Mutations in a minibinder against spinach ILITYHIA-like protein

The target was Protein ILITYHIA-like isoform X1 from Spinacia oleracea, possibly a single domain of it.

Target sequence: MLKDKLKEEKFPDRESFTKALGRYMIYQIQSDTSSSSLHAQTVSSIVSALQDESSEVRRRALSALKAATKANPTAIMAHVSIFGHVLAERLKDGSTPVKLAAERCAVHAFQLTKGLYSEECALC

Starting binder: DISKIIEDLLKIFKPIAKKYKDKELRKKLKKLYKRFKKAVKNKDGKKQREILRKILYIMIYVFFGPPSSEEVKETLKWAK

Computed backbone of the complex, before any changes:
């Protein structure tokens, strides 16, 4: 249906691929597992997109991460050490649109998952 | 509304900073909050967002895993 051709279609550019990757990530985390982890390849691909040389690719990856965090906060928090550090670097990004996207993503994540953050940090 | 966002973030962060007993971290957050209030009074939206990003940067390193002592120093230096 919607994700039928991610592997089978050639995308015209990395920006379009990054958008489709974001949709595929959301599909993975919405398939009914409360502690589900993203597939390793999906995590690696998003992390790479967050560090791409193109600011538009980085921006789209942040938008995808924000949407995925809304869709399943627990699944994203399972990879918090990886996503969090890359996200922190995007808050210092040289591109203003990327900085703003990172800001929105980080605020969104803290507002949606503050209970999870508070308990985990309090125990360390 | 940036003011509400910062207040919400500080509500999350204060108990953890208090539990850690990290005086340097609390001092830095107080300084950022004072600068934020000044930016609000001056109606300086750009400065308000800049301060928000610095608070978020600190919070990411605190909540997402304890950074090394060196990473904490780099985080606090950048957030100046």
């Amino acid at each position: 249906m919607l994700k039928d051709k991610l592997k089978e279609e050639k995308f015209p550019d990395r920006e379009s691929f990054t958008k489709a990757l974001g949709r595929y990530m959301i599909y993975q985390i919405q398939s009914d597992t409360s502690s589900s982890s993203l597939h390793a390849q999906t995590v690696s691909s998003i992390v790479s997109a967050l560090q791409d040389e193109s600011s538009e690719v980085r921006r789209r990856a942040l938008s995808a991460l924000k949407a995925a965090t809304k869709a399943n906060p627990t699944a994203i928090m399972a990879h918090v050490s990886i996503f969090g550090h890359v996200l922190a670097e995007r808050l210092k990004d040289g591109s203003t649109p990327v900085k703003l996207a990172a800001e929105r993503c980080a605020v969104h994540a803290f507002q949606l998952t503050k209970g999870l953050y508070s308990e985990e940090c309090a125990l360390c | 509304d940036i003011s509400k966002i910062i207040e919400d973030l500080l509500k999350i962060f204060k108990p953890i900073a208090k539990k850690y007993k990290d005086k340097e971290l609390r001092k830095k957050l107080k300084k950022l909050y004072k600068r934020f209030k000044k930016a609000v009074k001056n109606k300086d939206g750009k400065k308000q967002r800049e301060i928000l990003r610095k608070i978020l940067y600190i919070m990411i390193y605190v909540f997402f895993g304890p950074p090394s002592s060196e990473e904490v120093k780099e985080t606090l230096k950048w957030a100046k």

All structures and outcomes below were computed, and none was checked by experiment.

Engineered into the starting binder, the first template, the I12V, L52F, R53Y and V62L mutations were predicted to loosen binding greatly. The mutant could not be placed reliably on the target. Binder R53 had formed a salt bridge with target E103, which tyrosine cannot do, and L52 had rested against the same glutamate, but no single cause could be identified.

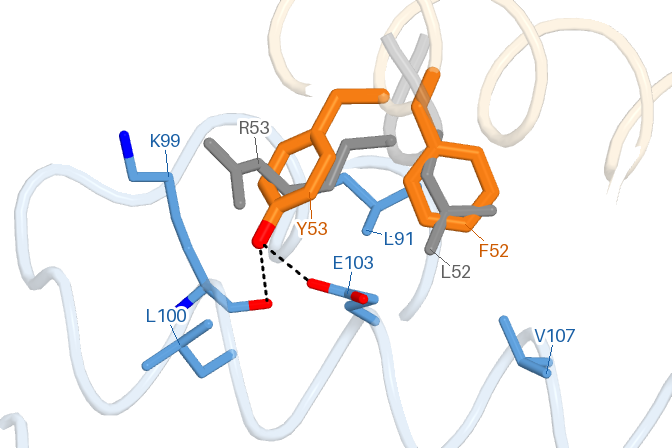
Binder R53Y and L52F near target L91, K99, E103 and V107, with old side chains gray, new ones orange and target residues blue. Dashes in these pictures mark polar contacts in a single prediction; the discussion ignores those that don't recur across predictions.

The sequence containing D8E and G65F was predicted to bind more tightly, and became the template. The longer glutamate hydrogen-bonded to target Q111, which aspartate had only grazed. In the loop after binder helix 3, phenylalanine covered target S81 and H85, where glycine had made no lasting contact. Either addition could have helped.

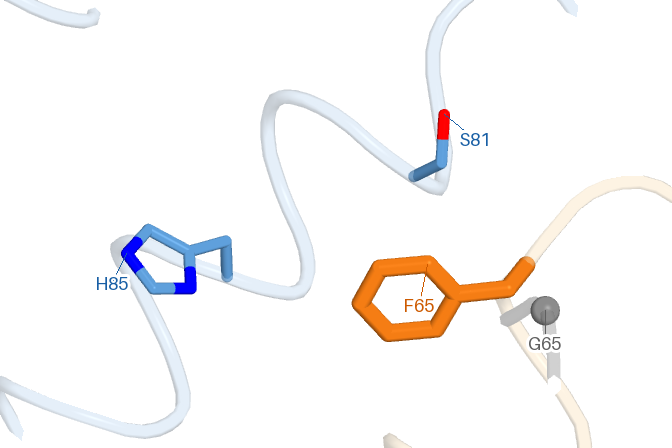
Binder G65F beside target S81 and H85.

For L9Q, F63E and F65T, modelled binding worsened sharply. Binder position 9 left target F110, and position 63 set a charge against that ring, probably a poor exchange for hydrophobic contact. The binder's E8 also lost its hydrogen bond. New ones, from E63 to the target's S118 backbone and from T65 to target H85, evidently did not compensate.

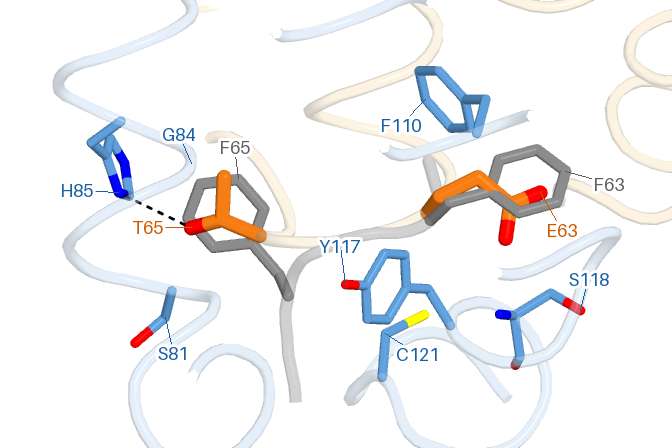
Binder F65T and F63E with target S81, H85, F110 and S118.

If R49I, R53Q and P67F were made, binding would probably be severely compromised. No dependable complex emerged. Both binder arginines, in helix 3, had paired with target E103, so removing their charges together was a plausible cause, although loop residue P67, formerly against target A122, changed too.

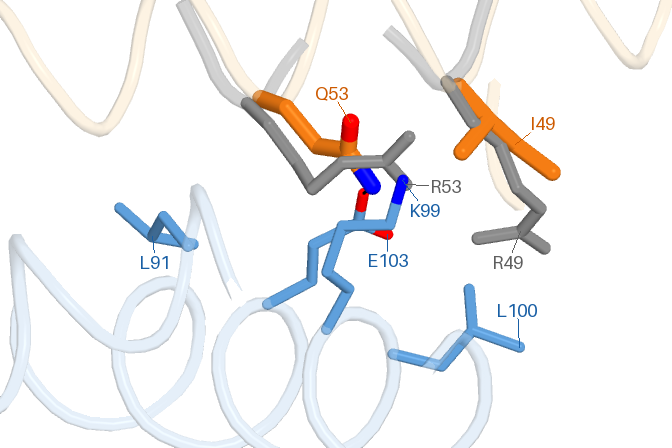
Binder R53Q and R49I near target K99, L100 and E103.

The mutant with I6V, E50K, Y61I and F64W was predicted to be affinity-enhancing, and became the template. At the end of binder helix 3, F64 had touched target V80 and F110. The larger tryptophan also reached target M77, G84, L87, A109 and Y117, and this fuller coverage of a mostly hydrophobic patch was the likeliest explanation, though it was not isolated. Binder positions 6 and 50 stayed off the interface, while I61 had less contact with target A88 than tyrosine had.

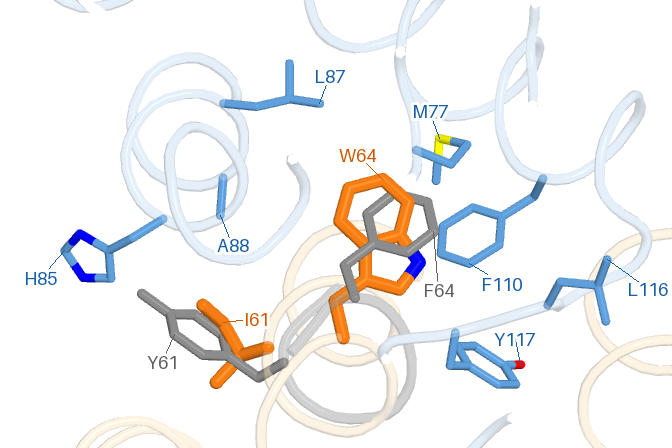
Binder F64W and Y61I with target M77, L87, A88, F110 and Y117.

Given E8L, I12V and R49K, predicted binding dropped steeply. In binder helix 1, leucine could not keep the hydrogen bond to target Q111, and the shorter valine lost contact with target K114. Lysine preserved the salt bridge to target E103 but no longer lay against target L100. These losses may have added up.

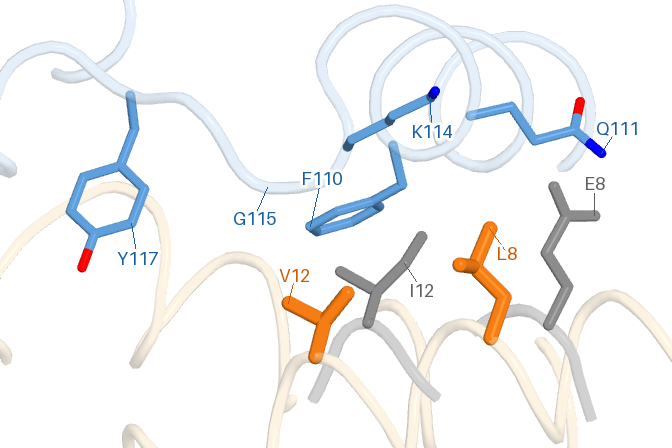
Binder I12V and E8L near target Q111, K114 and G115.

Introduced into the template, E8D, K19E, R49F and F65M were predicted to loosen binding. Aspartate again fell short of target Q111, and F49 touched target E103 without a salt bridge. Binder K19 had been marginal, and M65 kept the phenylalanine's partners, so the lost polar interactions seemed the likelier cause.

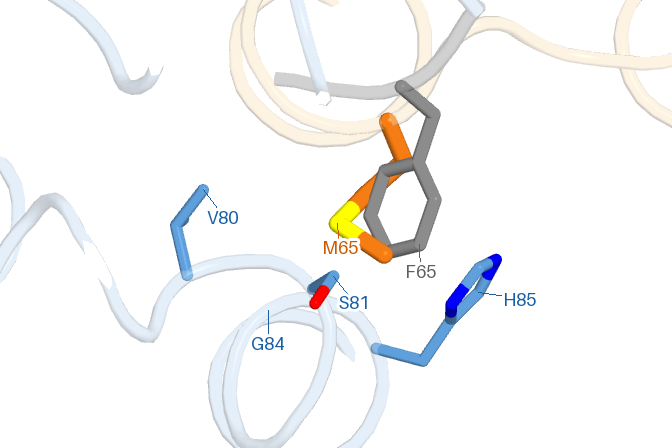
Binder F65M beside target S81, G84 and H85.

The sequence containing I60R and F63Y bound far more loosely in the prediction. Binder I60 had sat among target G84, L87, A88 and F110, whereas arginine retained only A88. A long, charged side chain probably suited this nonpolar surface badly, despite the contacts Y63 made with target F110 and Y117.

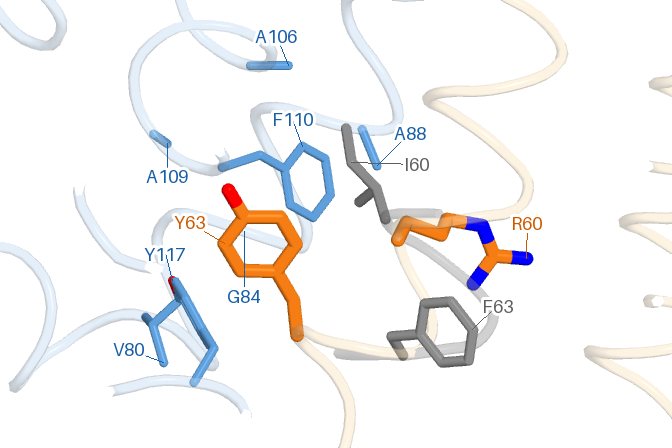
Binder F63Y and I60R near target A88, F110 and Y117, with the old binder overlaid on the new pose.

For I60M, P66N and E71Y, modelled binding held, and the template was retained. Unlike arginine, methionine kept target L87, A88 and F110, trading G84 for A106, which suggested that binder position 60 needed hydrophobicity more than an exact shape. N66 met target A122 and Y71 leaned on target H85, with no net benefit.

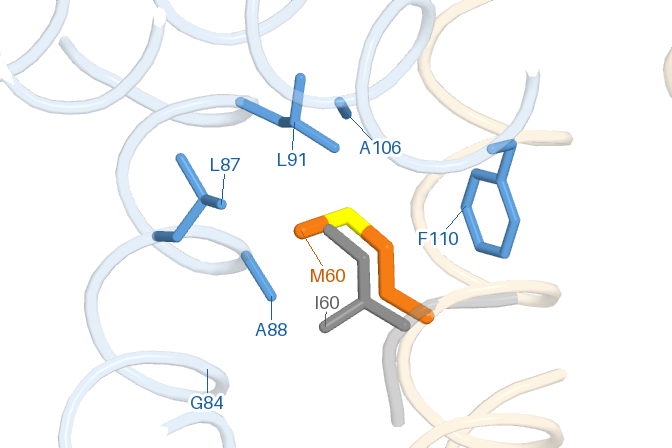
Binder I60M among target L87, A88, A106 and F110.

If I5L and K19Q were made, binding would probably be little affected, so neither was carried forward. Leucine only brushed target V107, against which isoleucine had rested, and binder position 19 stayed at the fringe near target L123. These helix 1 contacts appeared to tolerate modest changes.

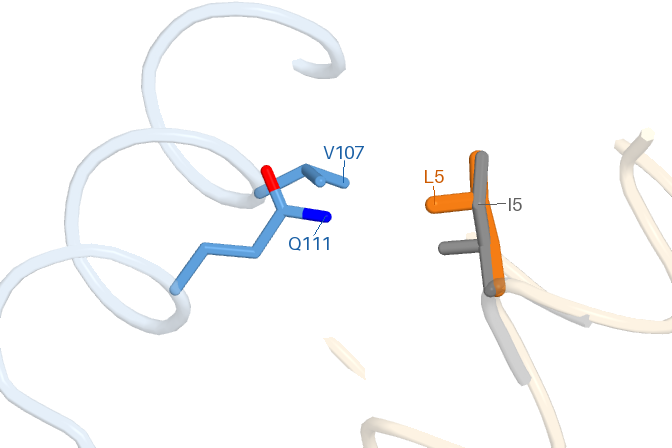
Binder I5L near target V107 and Q111.

The mutant with E8Y, R53S, F63M and W64N was predicted to be strongly affinity-lowering. Small, polar asparagine gave up most of the patch that binder W64 had covered. Serine reduced the salt bridge with target E103 to a hydrogen bond, and Y8 lost the hydrogen bond to target Q111. M63 gained contact with target F110 and Y117, apparently too little to offset this.

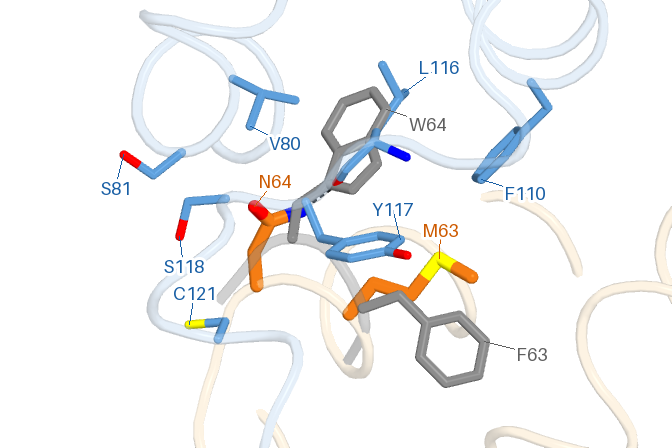
Binder W64N and F63M with target V80, S81, F110 and Y117.

Given L56W, M59Y, I61K and E71Q, predicted binding fell drastically. The docking arrangement was too uncertain to read contacts from. Binder L56 had been nestled among target L91, E103, A106, V107 and F110, with M59 also against F110, so the bulkier rings may have crowded the center of the interface.

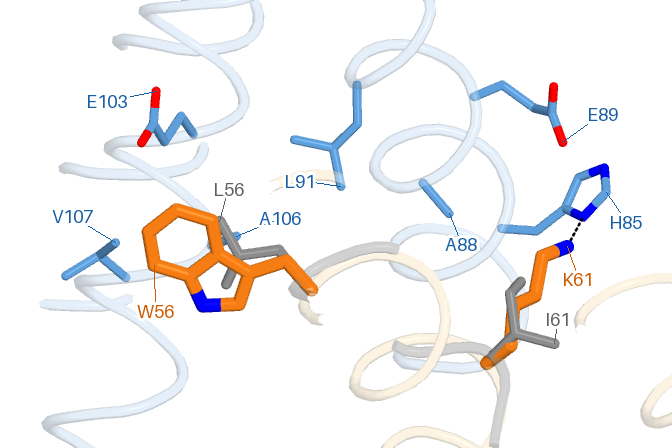
Binder L56W and I61K near target A88, L91, A106 and V107.

Built into the template, K19Q and E70K were predicted to preserve binding, and were not kept. Binder position 19 exchanged faint contact with target L123 and C124 for faint contact with Y117. Position 70, in binder helix 4, did not engage the target with either charge.

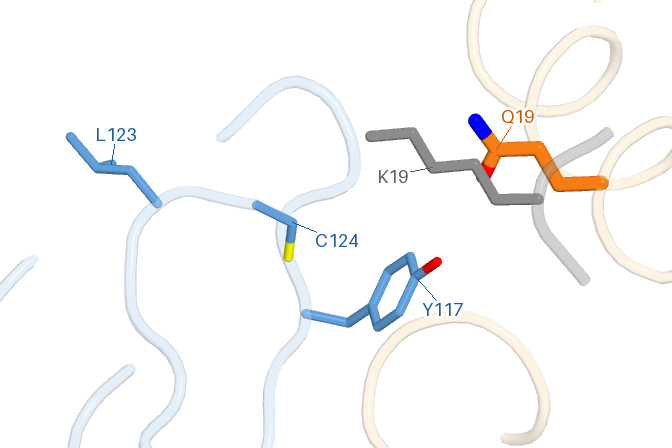
Binder K19Q near target Y117, L123 and C124.

The sequence containing D1S, D22N and F63A was predicted to bind more tightly, and became the template. Binder F63 had by then only skimmed target Y117, S118 and C121, whereas alanine sat against target F110. A smaller residue may have let helix 3 settle better. However, the other mutations removed two negative charges from binder loops away from the interface, and the contacts could not apportion the gain.

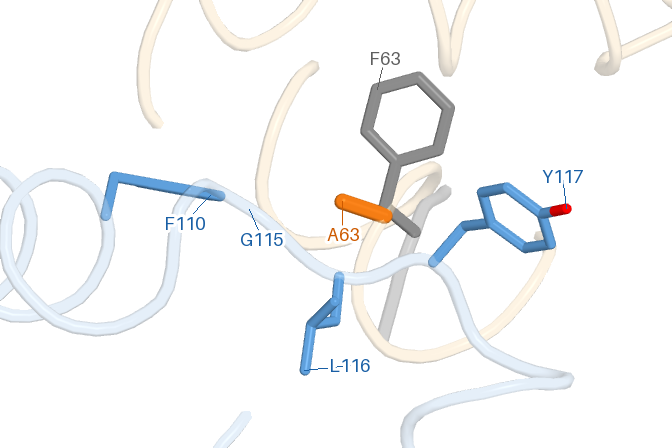
Binder F63A beside target F110 and Y117.

For R49M, R53Q and Y57V, modelled binding worsened greatly. No trustworthy bound structure was obtained. Both salt-bridge partners of target E103 were again removed. So was binder Y57, which had spanned target A88, E89, L91 and K92 and hydrogen-bonded to E89, a role that short, nonpolar valine was unlikely to fill.

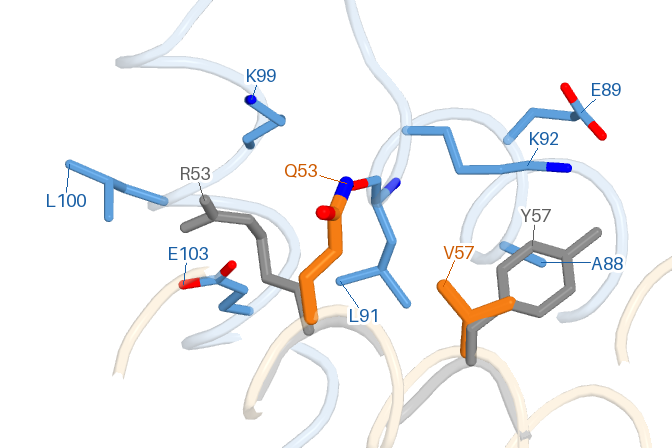
Binder R53Q and Y57V near target E89, L91, K92 and E103.

If R49Q, V62F and A63L were made, binding would probably be about the same, and the template stood. Glutamine hydrogen-bonded to target E103, suggesting that the charge at binder position 49 was dispensable while R53 remained. L63 kept target F110 and added L123, so alanine was not the only workable choice there. F62 merely grazed the target's C-terminal end.

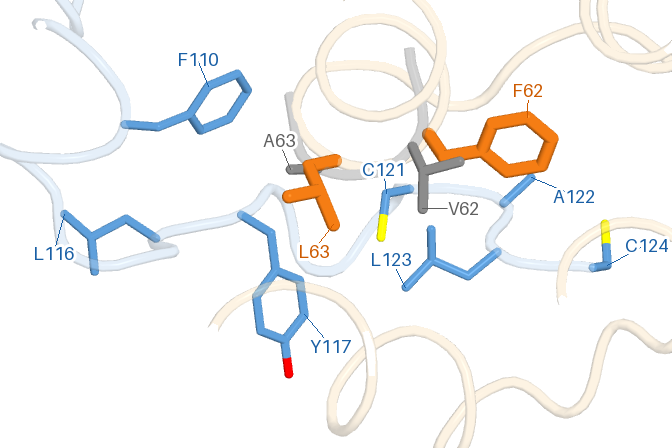
Binder A63L and V62F with target F110, C121, A122 and L123.

The mutant with K19R, K21P, V62A and K77E was predicted to be affinity-preserving, and was not adopted. None of these binder positions had made a lasting contact. Afterwards only R19 came near the target, at E120, consistent with the lack of effect.

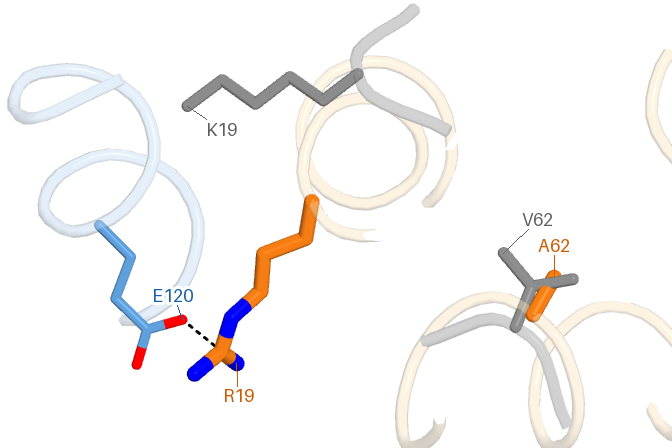
Binder K19R and V62A with target E120, the old binder overlaid on the new pose.

Given L9F, I16L, K19R and F65Y, predicted binding dropped, and the template stayed. In binder helix 1, F9 lost target F110, while L16 gained it and both L16 and R19 reached target Y117. Y65 kept the phenylalanine's partners. The hydrogen bonds from binder E8 to target Q111 and from binder E71 to target H85 disappeared, perhaps outweighing the added contacts.

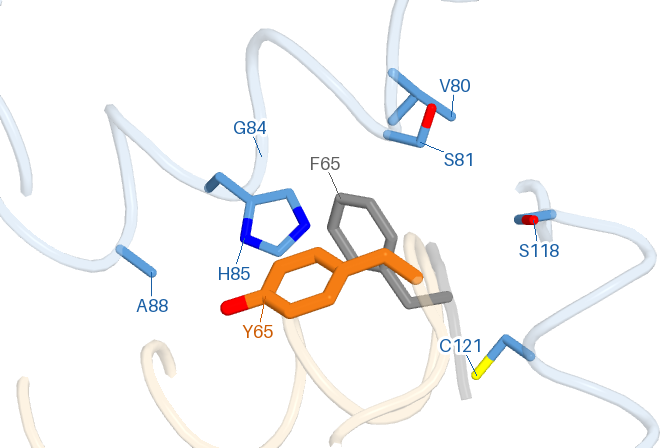
Binder F65Y beside target S81, G84 and H85.

The best design carried D1S, I6V, D8E, D22N, E50K, Y61I, F63A, F64W and G65F. It was predicted to bind far better than the starting binder, with a confidently modelled interface.

Final binder: SISKIVEELLKIFKPIAKKYKNKELRKKLKKLYKRFKKAVKNKDGKKQRKILRKILYIMIIVAWFPPSSEEVKETLKWAK

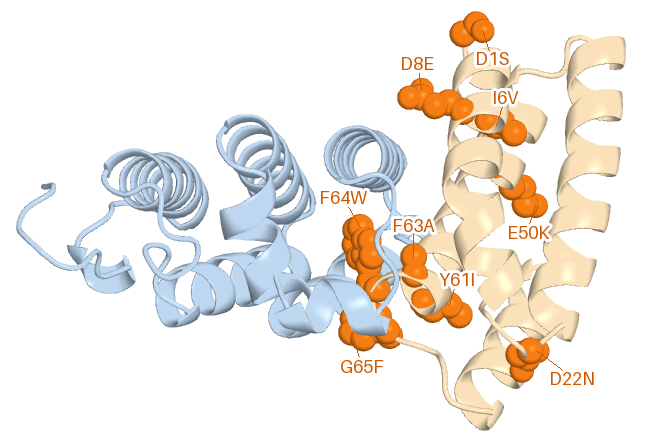
The final complex, with the target pale blue, the binder pale orange and side chains that differ from the start as orange spheres.

Overall, the predictions favored a hydrophobic face on binder helix 3 against target L87, A88, L91, A106, V107 and F110. This meant leucine at 56, methionine at 59, isoleucine or methionine at 60, and alanine or leucine at 63. Tryptophan at 64 extended that face toward target M77 and V80, and phenylalanine at 65 covered target S81 and H85. From helix 1, binder L9 and I12 closed in on target F110.

Around this core, the predictions favored polar partners: binder R53 for target E103, supported by arginine or glutamine at 49, binder Y57 for target E89, and binder E8 for target Q111. Changes to avoid were replacing R53, putting charge at 60 or 63, adding large rings at 56 and 59, shrinking 12 or 64, and giving up the hydrogen bond at 8. Because mutations always came in groups, these preferences remained inferences.